Nanobody mutations against a Streptomyces endonuclease domain-containing protein

Target, an endonuclease domain-containing protein from Streptomyces: MPDEDPVELLVAWQAGRCAGCGHAFHSDAVVDHCHETGLVRGLLCTQCNNAEGIAPPRHPRWFRYRTMPPALILGLHLQYGKPVRRRLVQLVAEVEGSAIQGG

Starting nanobody (both chains are numbered sequentially): EVQLVESGGGLVQPGGSLRLSCAASGVTFSTNVMGWFRQAPGKGREFVATHLDIRGIYRTNYADSVKGRFTISRDNAGNSVYLQMNSLRAEDTAVYYCLFIAGPSGVYVGGDEYWGQGTQVTVSS

In silico complex, binder last:
């Protein structure tokens, strides 16, 4: 039930696309989280995850992401951990498989 | 073009009520978020409430500071969102902004994200 599972809601909302650049994931989805709170912020591709990690505090793109990540916009409080990460990556892979099938 | 029209702000005494409205026009999406953020003078923009619609499956969420006092709802057409604000306090004074984000085109930085111009809510004795 997507409306009862924050993990499924986040994946359904992002629909297999990176929250940084909007490109579809290609087995490169990374679960981003706030190191201070441990809460999931969103799903980023490897390139955007690296770029966000090194961007200065005032970088326009990453300031916008950091202050309004997908989890905040959706009102989710999803604690990061191995089970959550595995579930998110698995669900993203399922969305990736469905997109290839349509090709 | 998506346009957001906010209304319902005003001056009210502590303990009073207000109902904010926000109408989105120009688009219809099967997956979207509508909601409210607020900004008090000298502070950053603060989450208040959201109403998520994923293909007709709904979820609401509230900031702890408003839980039990504010209720977010959406009309049957899904293009308007409301915020019923009860038991208002001085600390609720802020400009309230309506938010509309379309999925999936709005889920990334620089995507289809829309804000209203804001409506002032003042709670003063």
């Amino acid at each position: 039930m997507p409306d009862e599972d924050p993990v499924e809601l986040l994946v359904a909302w992002q629909a297999g696309r990176c929250a940084g650049c909007g490109h579809a994931f290609h087995s490169d989805a990374v679960v981003d989280h706030c190191h201070e709170t441990g809460l999931v912020r969103g799903l980023l591709c490897t390139q955007c995850n690296n770029a966000e990690g090194i961007a200065p505090p005032r970088h326009p793109r990453w300031f916008r992401y950091r202050t309004m990540p997908p989890a905040l916009i959706l009102g989710l409080h999803l604690q990061y951990g191995k089970p959550v990460r595995r579930r998110l990556v698995q669900l993203v892979a399922e969305v990736e498989g469905s997109a290839i099938q349509g090709g | 073009e998506v346009q957001l029209v906010e209304s319902g702000g005003g001056l009210v005494q502590p303990g009073g009520s207000l109902r904010l409205s926000c109408a989105a026009s120009g688009v219809t999406f099967s997956t979207n978020v509508m909601g409210w953020f607020r900004q008090a003078p000298g502070k950053g923009r603060e989450f208040v409430a959201t109403h998520l619609d994923i293909r007709g499956i709904y979820r609401t969420n509230y900031a702890d500071s408003v839980k039990g006092r504010f209720t977010i709802s959406r009309d049957n057409a899904g293009n308007s969102v409301y915020l019923q604000m009860n038991s208002l306090r001085a600390e609720d004074t802020a400009v309230y902004y309506c938010l509309f984000i379309a999925g999936p085109s709005g889920v990334y930085v620089g995507g289809d994200e829309y804000w209203g111009q804001g409506t002032q809510v003042t709670v003063s004795s």

All structures and binding outcomes here are computed, and none has been tested experimentally.

Round 1 puts valine in place of Ile57 in CDR2 and proline in place of Gly106 in CDR3. Predicted binding is weaker than for the starting design. The shorter valine hardly reaches target Asp3. Proline meets target Gln14, Arg17 and Gly22, but the nanobody repositions and its Leu52 and Val107 leave target Trp13.

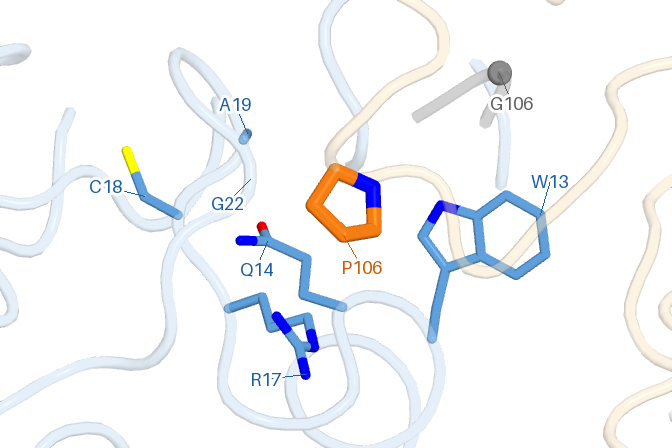
Proline in place of Gly106 near target Gln14, Arg17 and Gly22, with the old binder overlaid on the new pose (old side chain gray, new orange, target blue). Throughout, dashed lines are the polar contacts of just the one model drawn; the discussion ignores those that don't recur across predictions.

Round 2 tries proline in place of Ile57 and phenylalanine in place of Tyr58, both in CDR2, for a predicted loss. Ile57 rested against target Asp3 and Tyr58 grazed it, while neither replacement holds a contact.

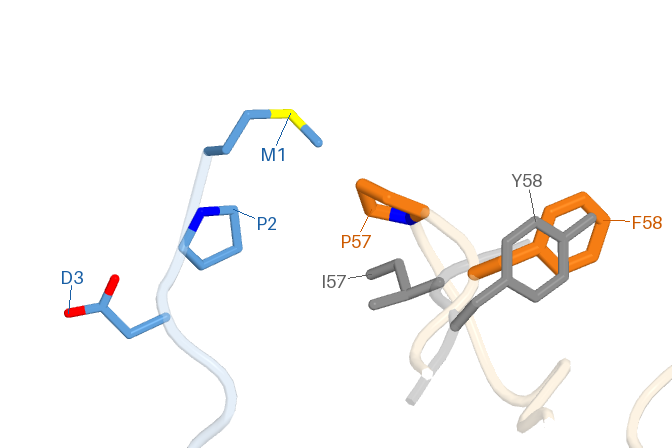
Proline in place of Ile57 and phenylalanine in place of Tyr58, with target Met1, Pro2 and Asp3.

In round 3, tyrosine in place of Arg59 (CDR2) with isoleucine in place of Leu99 (CDR3) underperforms in silico. Tyrosine keeps target Leu9 but trades Leu76 for Met1, and isoleucine, branching nearer the backbone, mostly loses leucine's contact with target Met68.

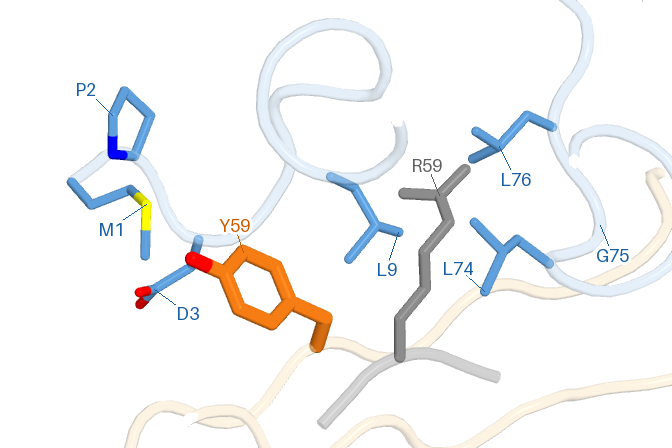
Tyrosine in place of Arg59, with target Met1, Leu9 and Leu76.

Round 4 brings phenylalanine in place of Ile54 (CDR2) and proline in place of Val109 (CDR3). The pair is predicted to bind more tightly and becomes the best design so far. Phenylalanine offers a broader nonpolar face to the same helical target residues, Leu9 and Ala12. Proline, lacking an amide hydrogen, gives up valine's backbone hydrogen bond to target Ala19, along with most of its packing. Meanwhile the binder's Phe37 and Thr50 gain contact with target Ile73. Either mutation could be responsible for the gain.

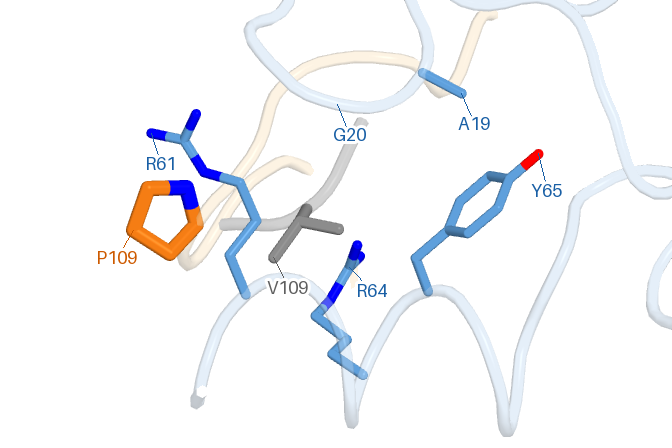
Proline in place of Val109, with target Ala19, Arg61, Arg64 and Tyr65.

Round 5 places two mutations in CDR3, tyrosine in place of Ala102 and threonine in place of Ser105, and predicted binding is essentially unchanged. Tyrosine only skims target Trp13, as alanine did. Serine's backbone hydrogen bond to Trp13 disappears, apparently at little cost.

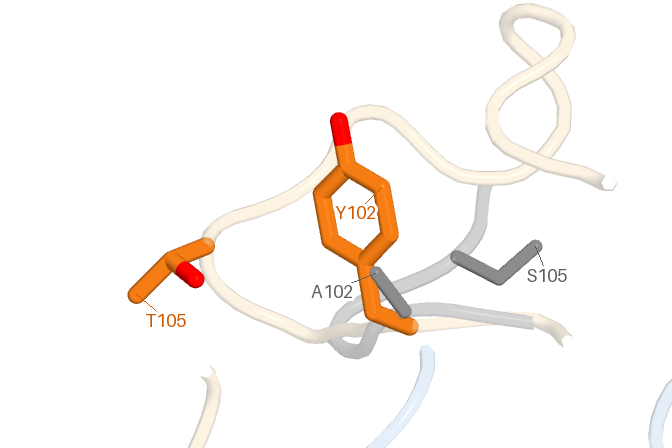
Tyrosine in place of Ala102 and threonine in place of Ser105, with the old binder overlaid and no target residue near enough to draw.

With leucine in place of Val33 (CDR1) and arginine in place of Ile57, round 6 gives a large predicted loss. Arginine forms a salt bridge with target Asp3, and leucine keeps valine's target partners, Trp13 and Ile73. However, the binder's Phe37 and Thr50 lose their packing with Ile73, so the longer leucine may crowd its neighbors out.

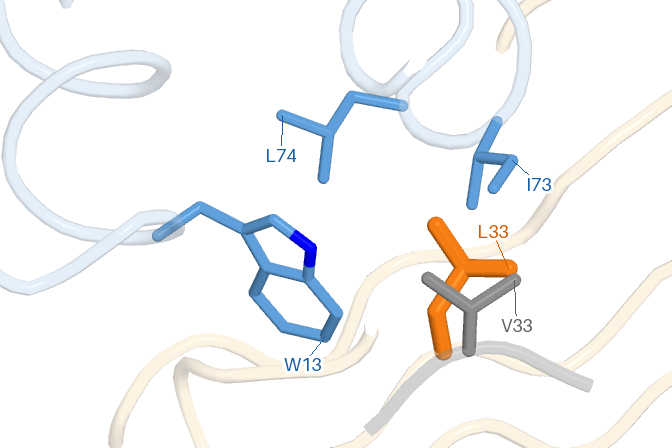
Leucine in place of Val33, with target Trp13, Ile73 and Leu74.

Round 7 tests tyrosine in place of Thr50 (CDR2) and phenylalanine in place of Ile101 (CDR3), which are predicted to destabilize the complex. Tyrosine retains threonine's hydrogen bond to the target's Ile73 backbone and adds one to Leu72, while phenylalanine trades target Trp13 for Arg64. The nanobody settles differently, perhaps to fit the rings, and its Thr31 also leaves Trp13.

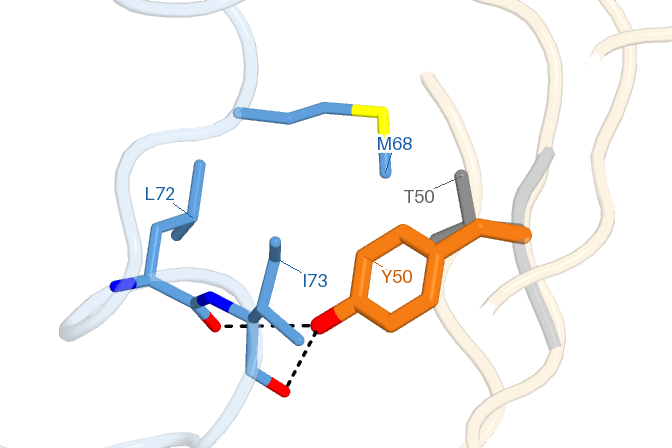
Tyrosine in place of Thr50 near target Met68, Leu72 and Ile73, with the old binder overlaid.

Round 8 pairs tyrosine in place of Arg59 with histidine in place of Gly103 (CDR3). Predicted binding is much weaker. In the best design so far, arginine lies along target Gly75 and Leu76 and hydrogen-bonds to the Gly75 backbone. Tyrosine touches only target Leu9, suggesting that a rigid ring cannot follow that loop. Histidine finds no lasting partner.

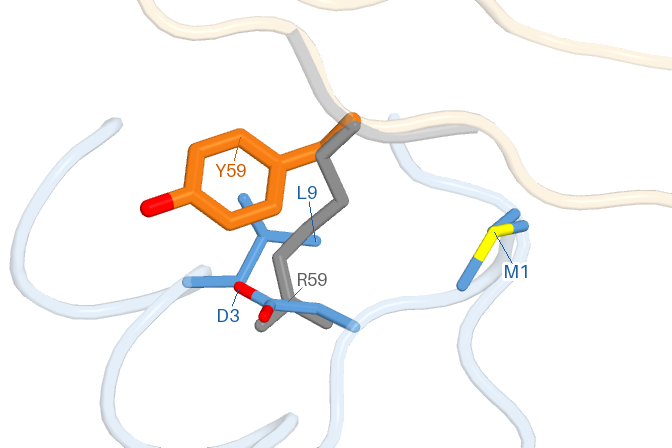
Tyrosine in place of Arg59 near target Met1, Asp3 and Leu9, with the old binder overlaid.

In round 9, tyrosine in place of Asn32 (CDR1) and isoleucine in place of Leu99 perform about the same in silico. Position 32 stays at the fringe of target Trp13. This time isoleucine preserves the contact with target Met68, so it seems tolerable in this background.

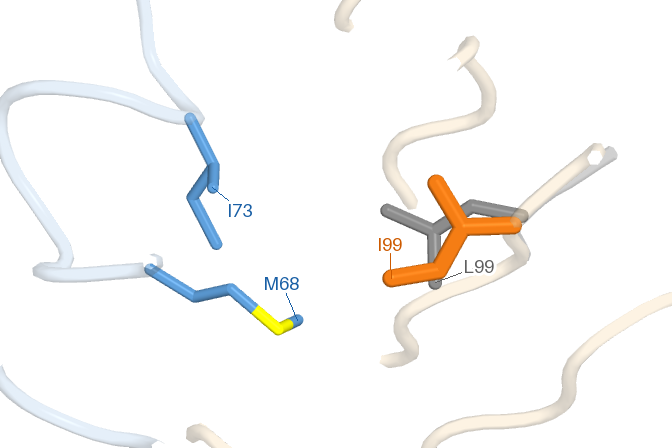
Isoleucine in place of Leu99, with target Met68 and Ile73.

Round 10 combines leucine in place of Val33 with phenylalanine in place of Tyr108 (CDR3), and underperforms badly in silico. Leucine loses target Trp13, and the binder's Phe37 and Thr50 again lose packing with target Ile73. Without the hydroxyl, residue 108 drops its hydrogen bonds to the target's Pro60 and Arg61 backbone and moves to Ala19 and Gly22.

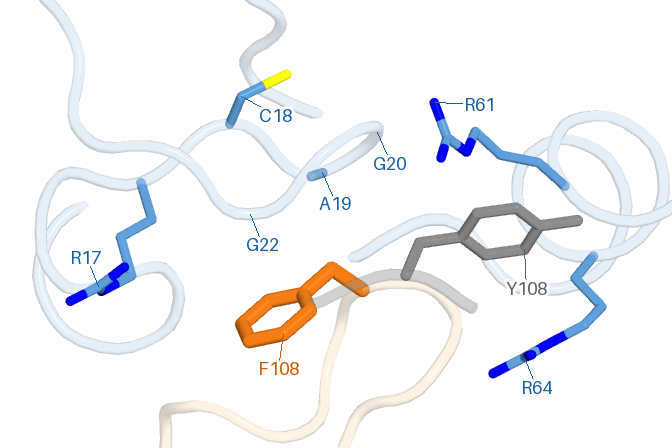
Phenylalanine in place of Tyr108, with target Ala19, Gly22, Arg61 and Arg64.

Round 11 introduces tryptophan in place of both Thr50 and Ile101, with a large predicted loss. Both rings still touch target Ile73, but threonine's hydrogen bond to its backbone is gone, as is the bond from framework Asn61 to target Leu72. This much bulk probably prevents a close approach.

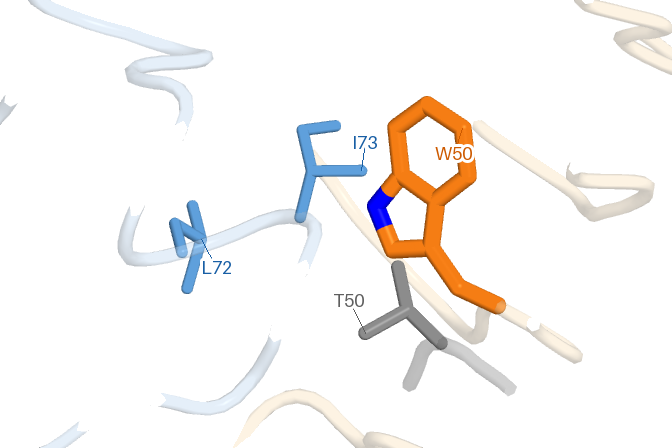
Tryptophan in place of Thr50, with target Leu72 and Ile73.

Alanine in place of Val33 and isoleucine in place of Phe54, in round 12, are predicted to bind far more weakly. Alanine seems too short to fill valine's space against target Trp13 and Ile73. Isoleucine keeps target Leu9 but exchanges Ala12 for Trp13.

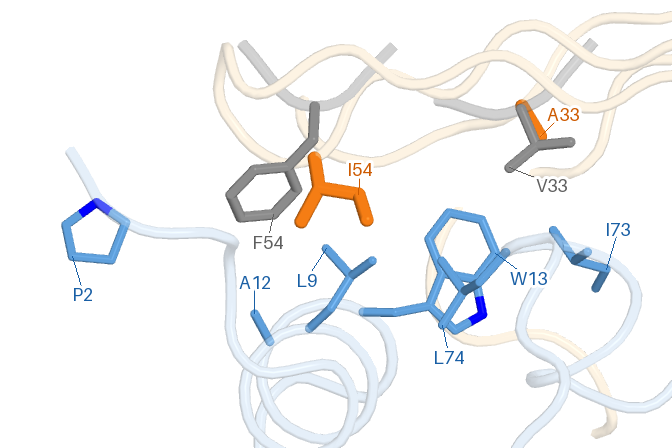
Alanine in place of Val33 and isoleucine in place of Phe54, with target Leu9, Ala12, Trp13 and Ile73.

Round 13 has phenylalanine in place of Gly103 and glutamate in place of Tyr108, and predicted binding holds roughly level. Phenylalanine reaches target Ala12 and Trp13, which glycine left largely untouched, while glutamate loses all of tyrosine's contacts. The effects may cancel, or Tyr108 may matter less than its hydrogen bonds suggest.

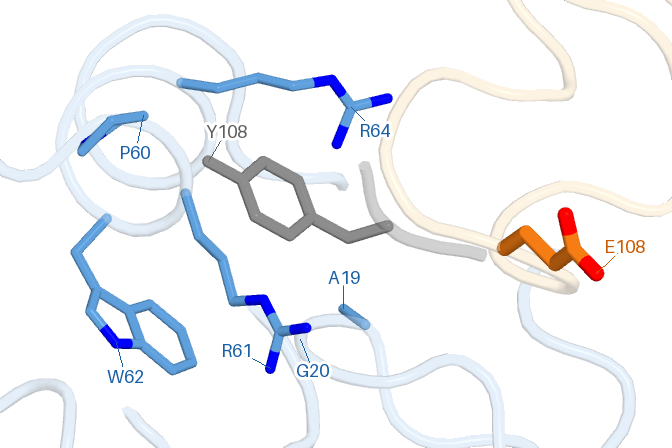
Glutamate in place of Tyr108, with target Pro60, Arg61 and Arg64.

In round 14, phenylalanine in place of Thr50 and tryptophan in place of Gly106 are predicted to destabilize the complex markedly. Phenylalanine touches target Ile73 but has no hydroxyl to bond with its backbone. Tryptophan adds a contact with target Gln14, while framework Trp115 comes away from target Met68.

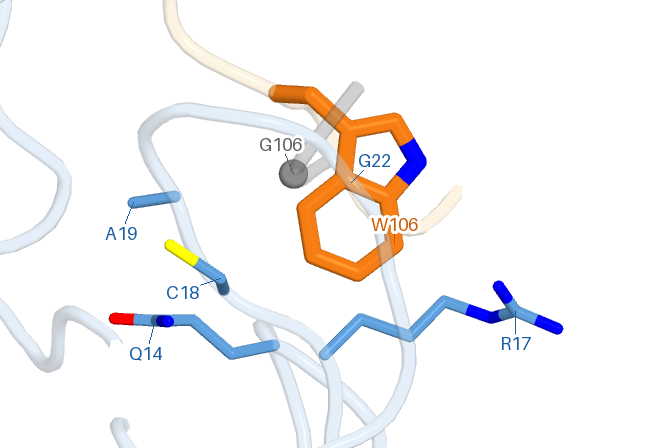
Tryptophan in place of Gly106, with target Gln14, Ala19 and Gly22.

Round 15 uses proline in place of Gly103 and serine in place of Val107, both in CDR3. It outperforms the best design so far in silico, and both mutations are carried forward. Proline sits against target Trp13, which glycine only brushed, and serine gives up a marginal contact with target Gly22. Further along the loop, Pro109 gains target Cys21 and Gly22, and the Gly111 backbone hydrogen-bonds to target Arg64. Proline may stiffen CDR3 in a useful shape, though serine could also contribute.

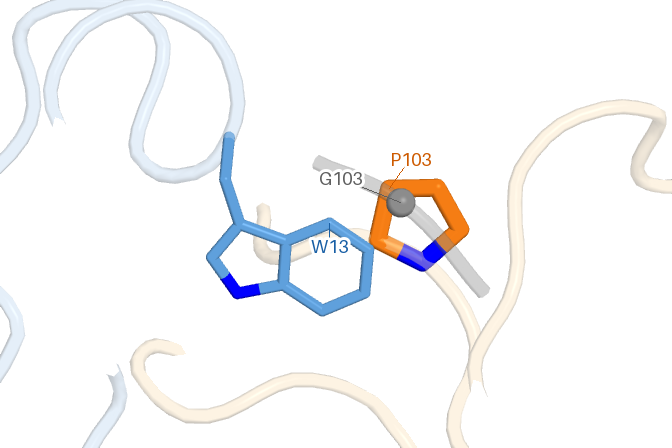
Proline in place of Gly103, with target Trp13.

Round 16, with tyrosine in place of Thr50 and valine in place of Phe54, shows much weaker predicted binding. Tyrosine hydrogen-bonds to the target backbone from Ile73 to Gly75 but loses threonine's packing, and valine keeps target Leu9 and Ala12 with a smaller surface. The nanobody shifts, pulling its Val33, Phe37 and Phe47 off target Ile73, Met68 and Leu72 respectively, which probably outweighs the added bonds.

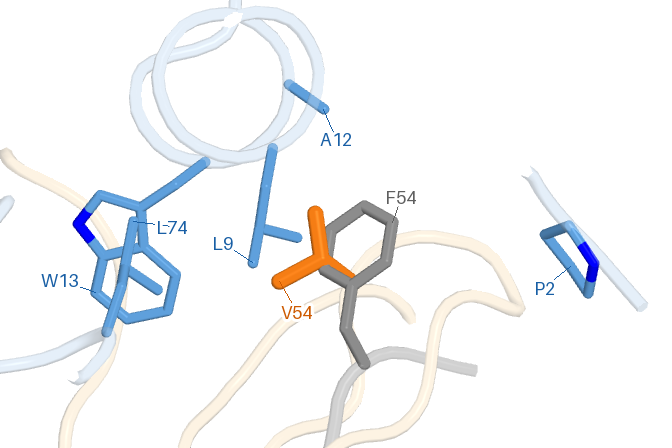
Valine in place of Phe54, with target Leu9, Ala12 and Trp13.

Round 17 sets glutamate in place of Phe54 and leucine in place of Glu113 (CDR3). The predicted loss is large. Glutamate brings charge to a nonpolar patch and loses target Leu9. Leucine touches target Arg64 and Met68 but cannot maintain the salt bridge to Arg64.

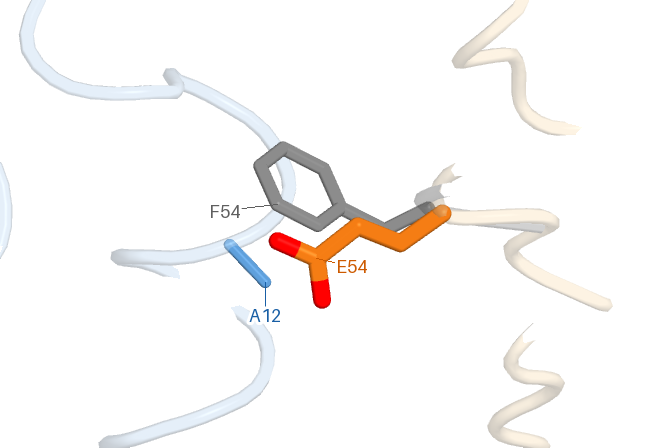
Glutamate in place of Phe54 near target Ala12, with the old binder overlaid.

In round 18, threonine in place of Asn32 with phenylalanine in place of Gly106 is predicted to bind more weakly. Position 32 remains peripheral, though the binder's Thr31 loses target Trp13. Phenylalanine reaches target Gly22 and His23, where glycine made only glancing contacts nearby. The contacts do not clearly explain the loss, but the loop may need glycine's flexibility.

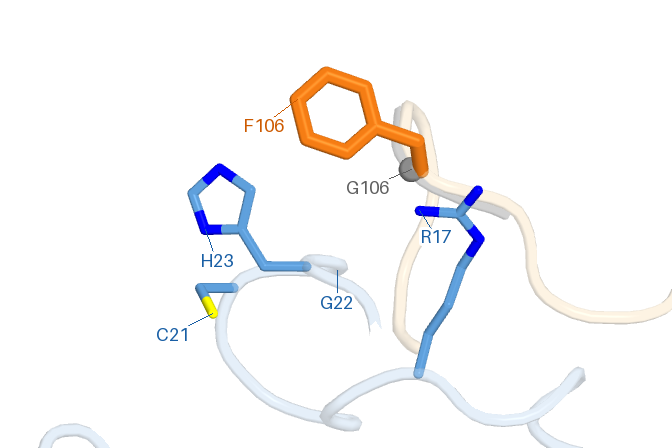
Phenylalanine in place of Gly106, with target Arg17, Cys21, Gly22 and His23.

The best design overall comes from round 15 and carries Phe54, Pro103, Ser107 and Pro109. Its interface is confidently modelled, and its predicted binding is far stronger than that of the starting design.

Final nanobody: EVQLVESGGGLVQPGGSLRLSCAASGVTFSTNVMGWFRQAPGKGREFVATHLDFRGIYRTNYADSVKGRFTISRDNAGNSVYLQMNSLRAEDTAVYYCLFIAPPSGSYPGGDEYWGQGTQVTVSS

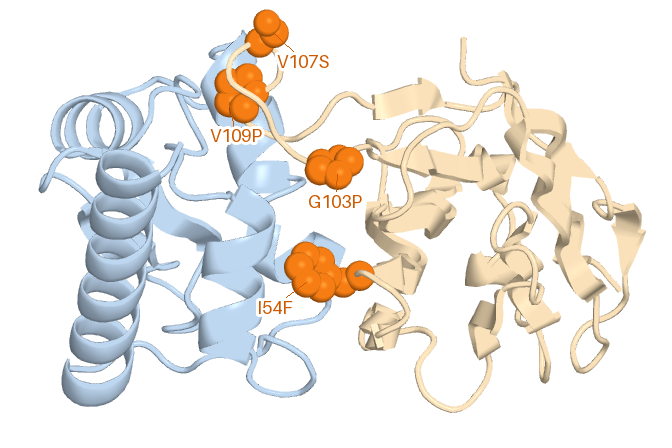
The final complex, with the target pale blue, the binder pale orange and side chains that differ from the start as orange spheres.

The predictions favor close, mostly nonpolar packing over the target's helices, although the paired mutations make each single preference an inference. Target Trp13 is covered by the binder's Thr31, Val33, Pro103 and Pro104, and target Leu9 and Ala12 suit an aromatic ring at position 54. Target Ile73 calls for compact side chains: valine at 33, threonine at 50 and isoleucine at 101. Framework Phe37, Phe47 and Trp115, with an aliphatic residue at 99, cover target Met68 and Leu72. The binder's Pro109 lies along the target loop from Ala19 to Gly22.

The favored polar contacts run from the binder's Thr50, Arg59 and Asn61 to the target backbone between Leu72 and Gly75, and from its Glu113 to target Arg64. The predictions argue against aromatics at binder positions 50, 59 and 101, a larger or smaller residue at 33, a smaller or charged one at 54, and replacing Ile57 or Gly106. An added hydrogen bond or salt bridge does not rescue predicted binding in designs that disturb the packing around target Trp13 and Ile73.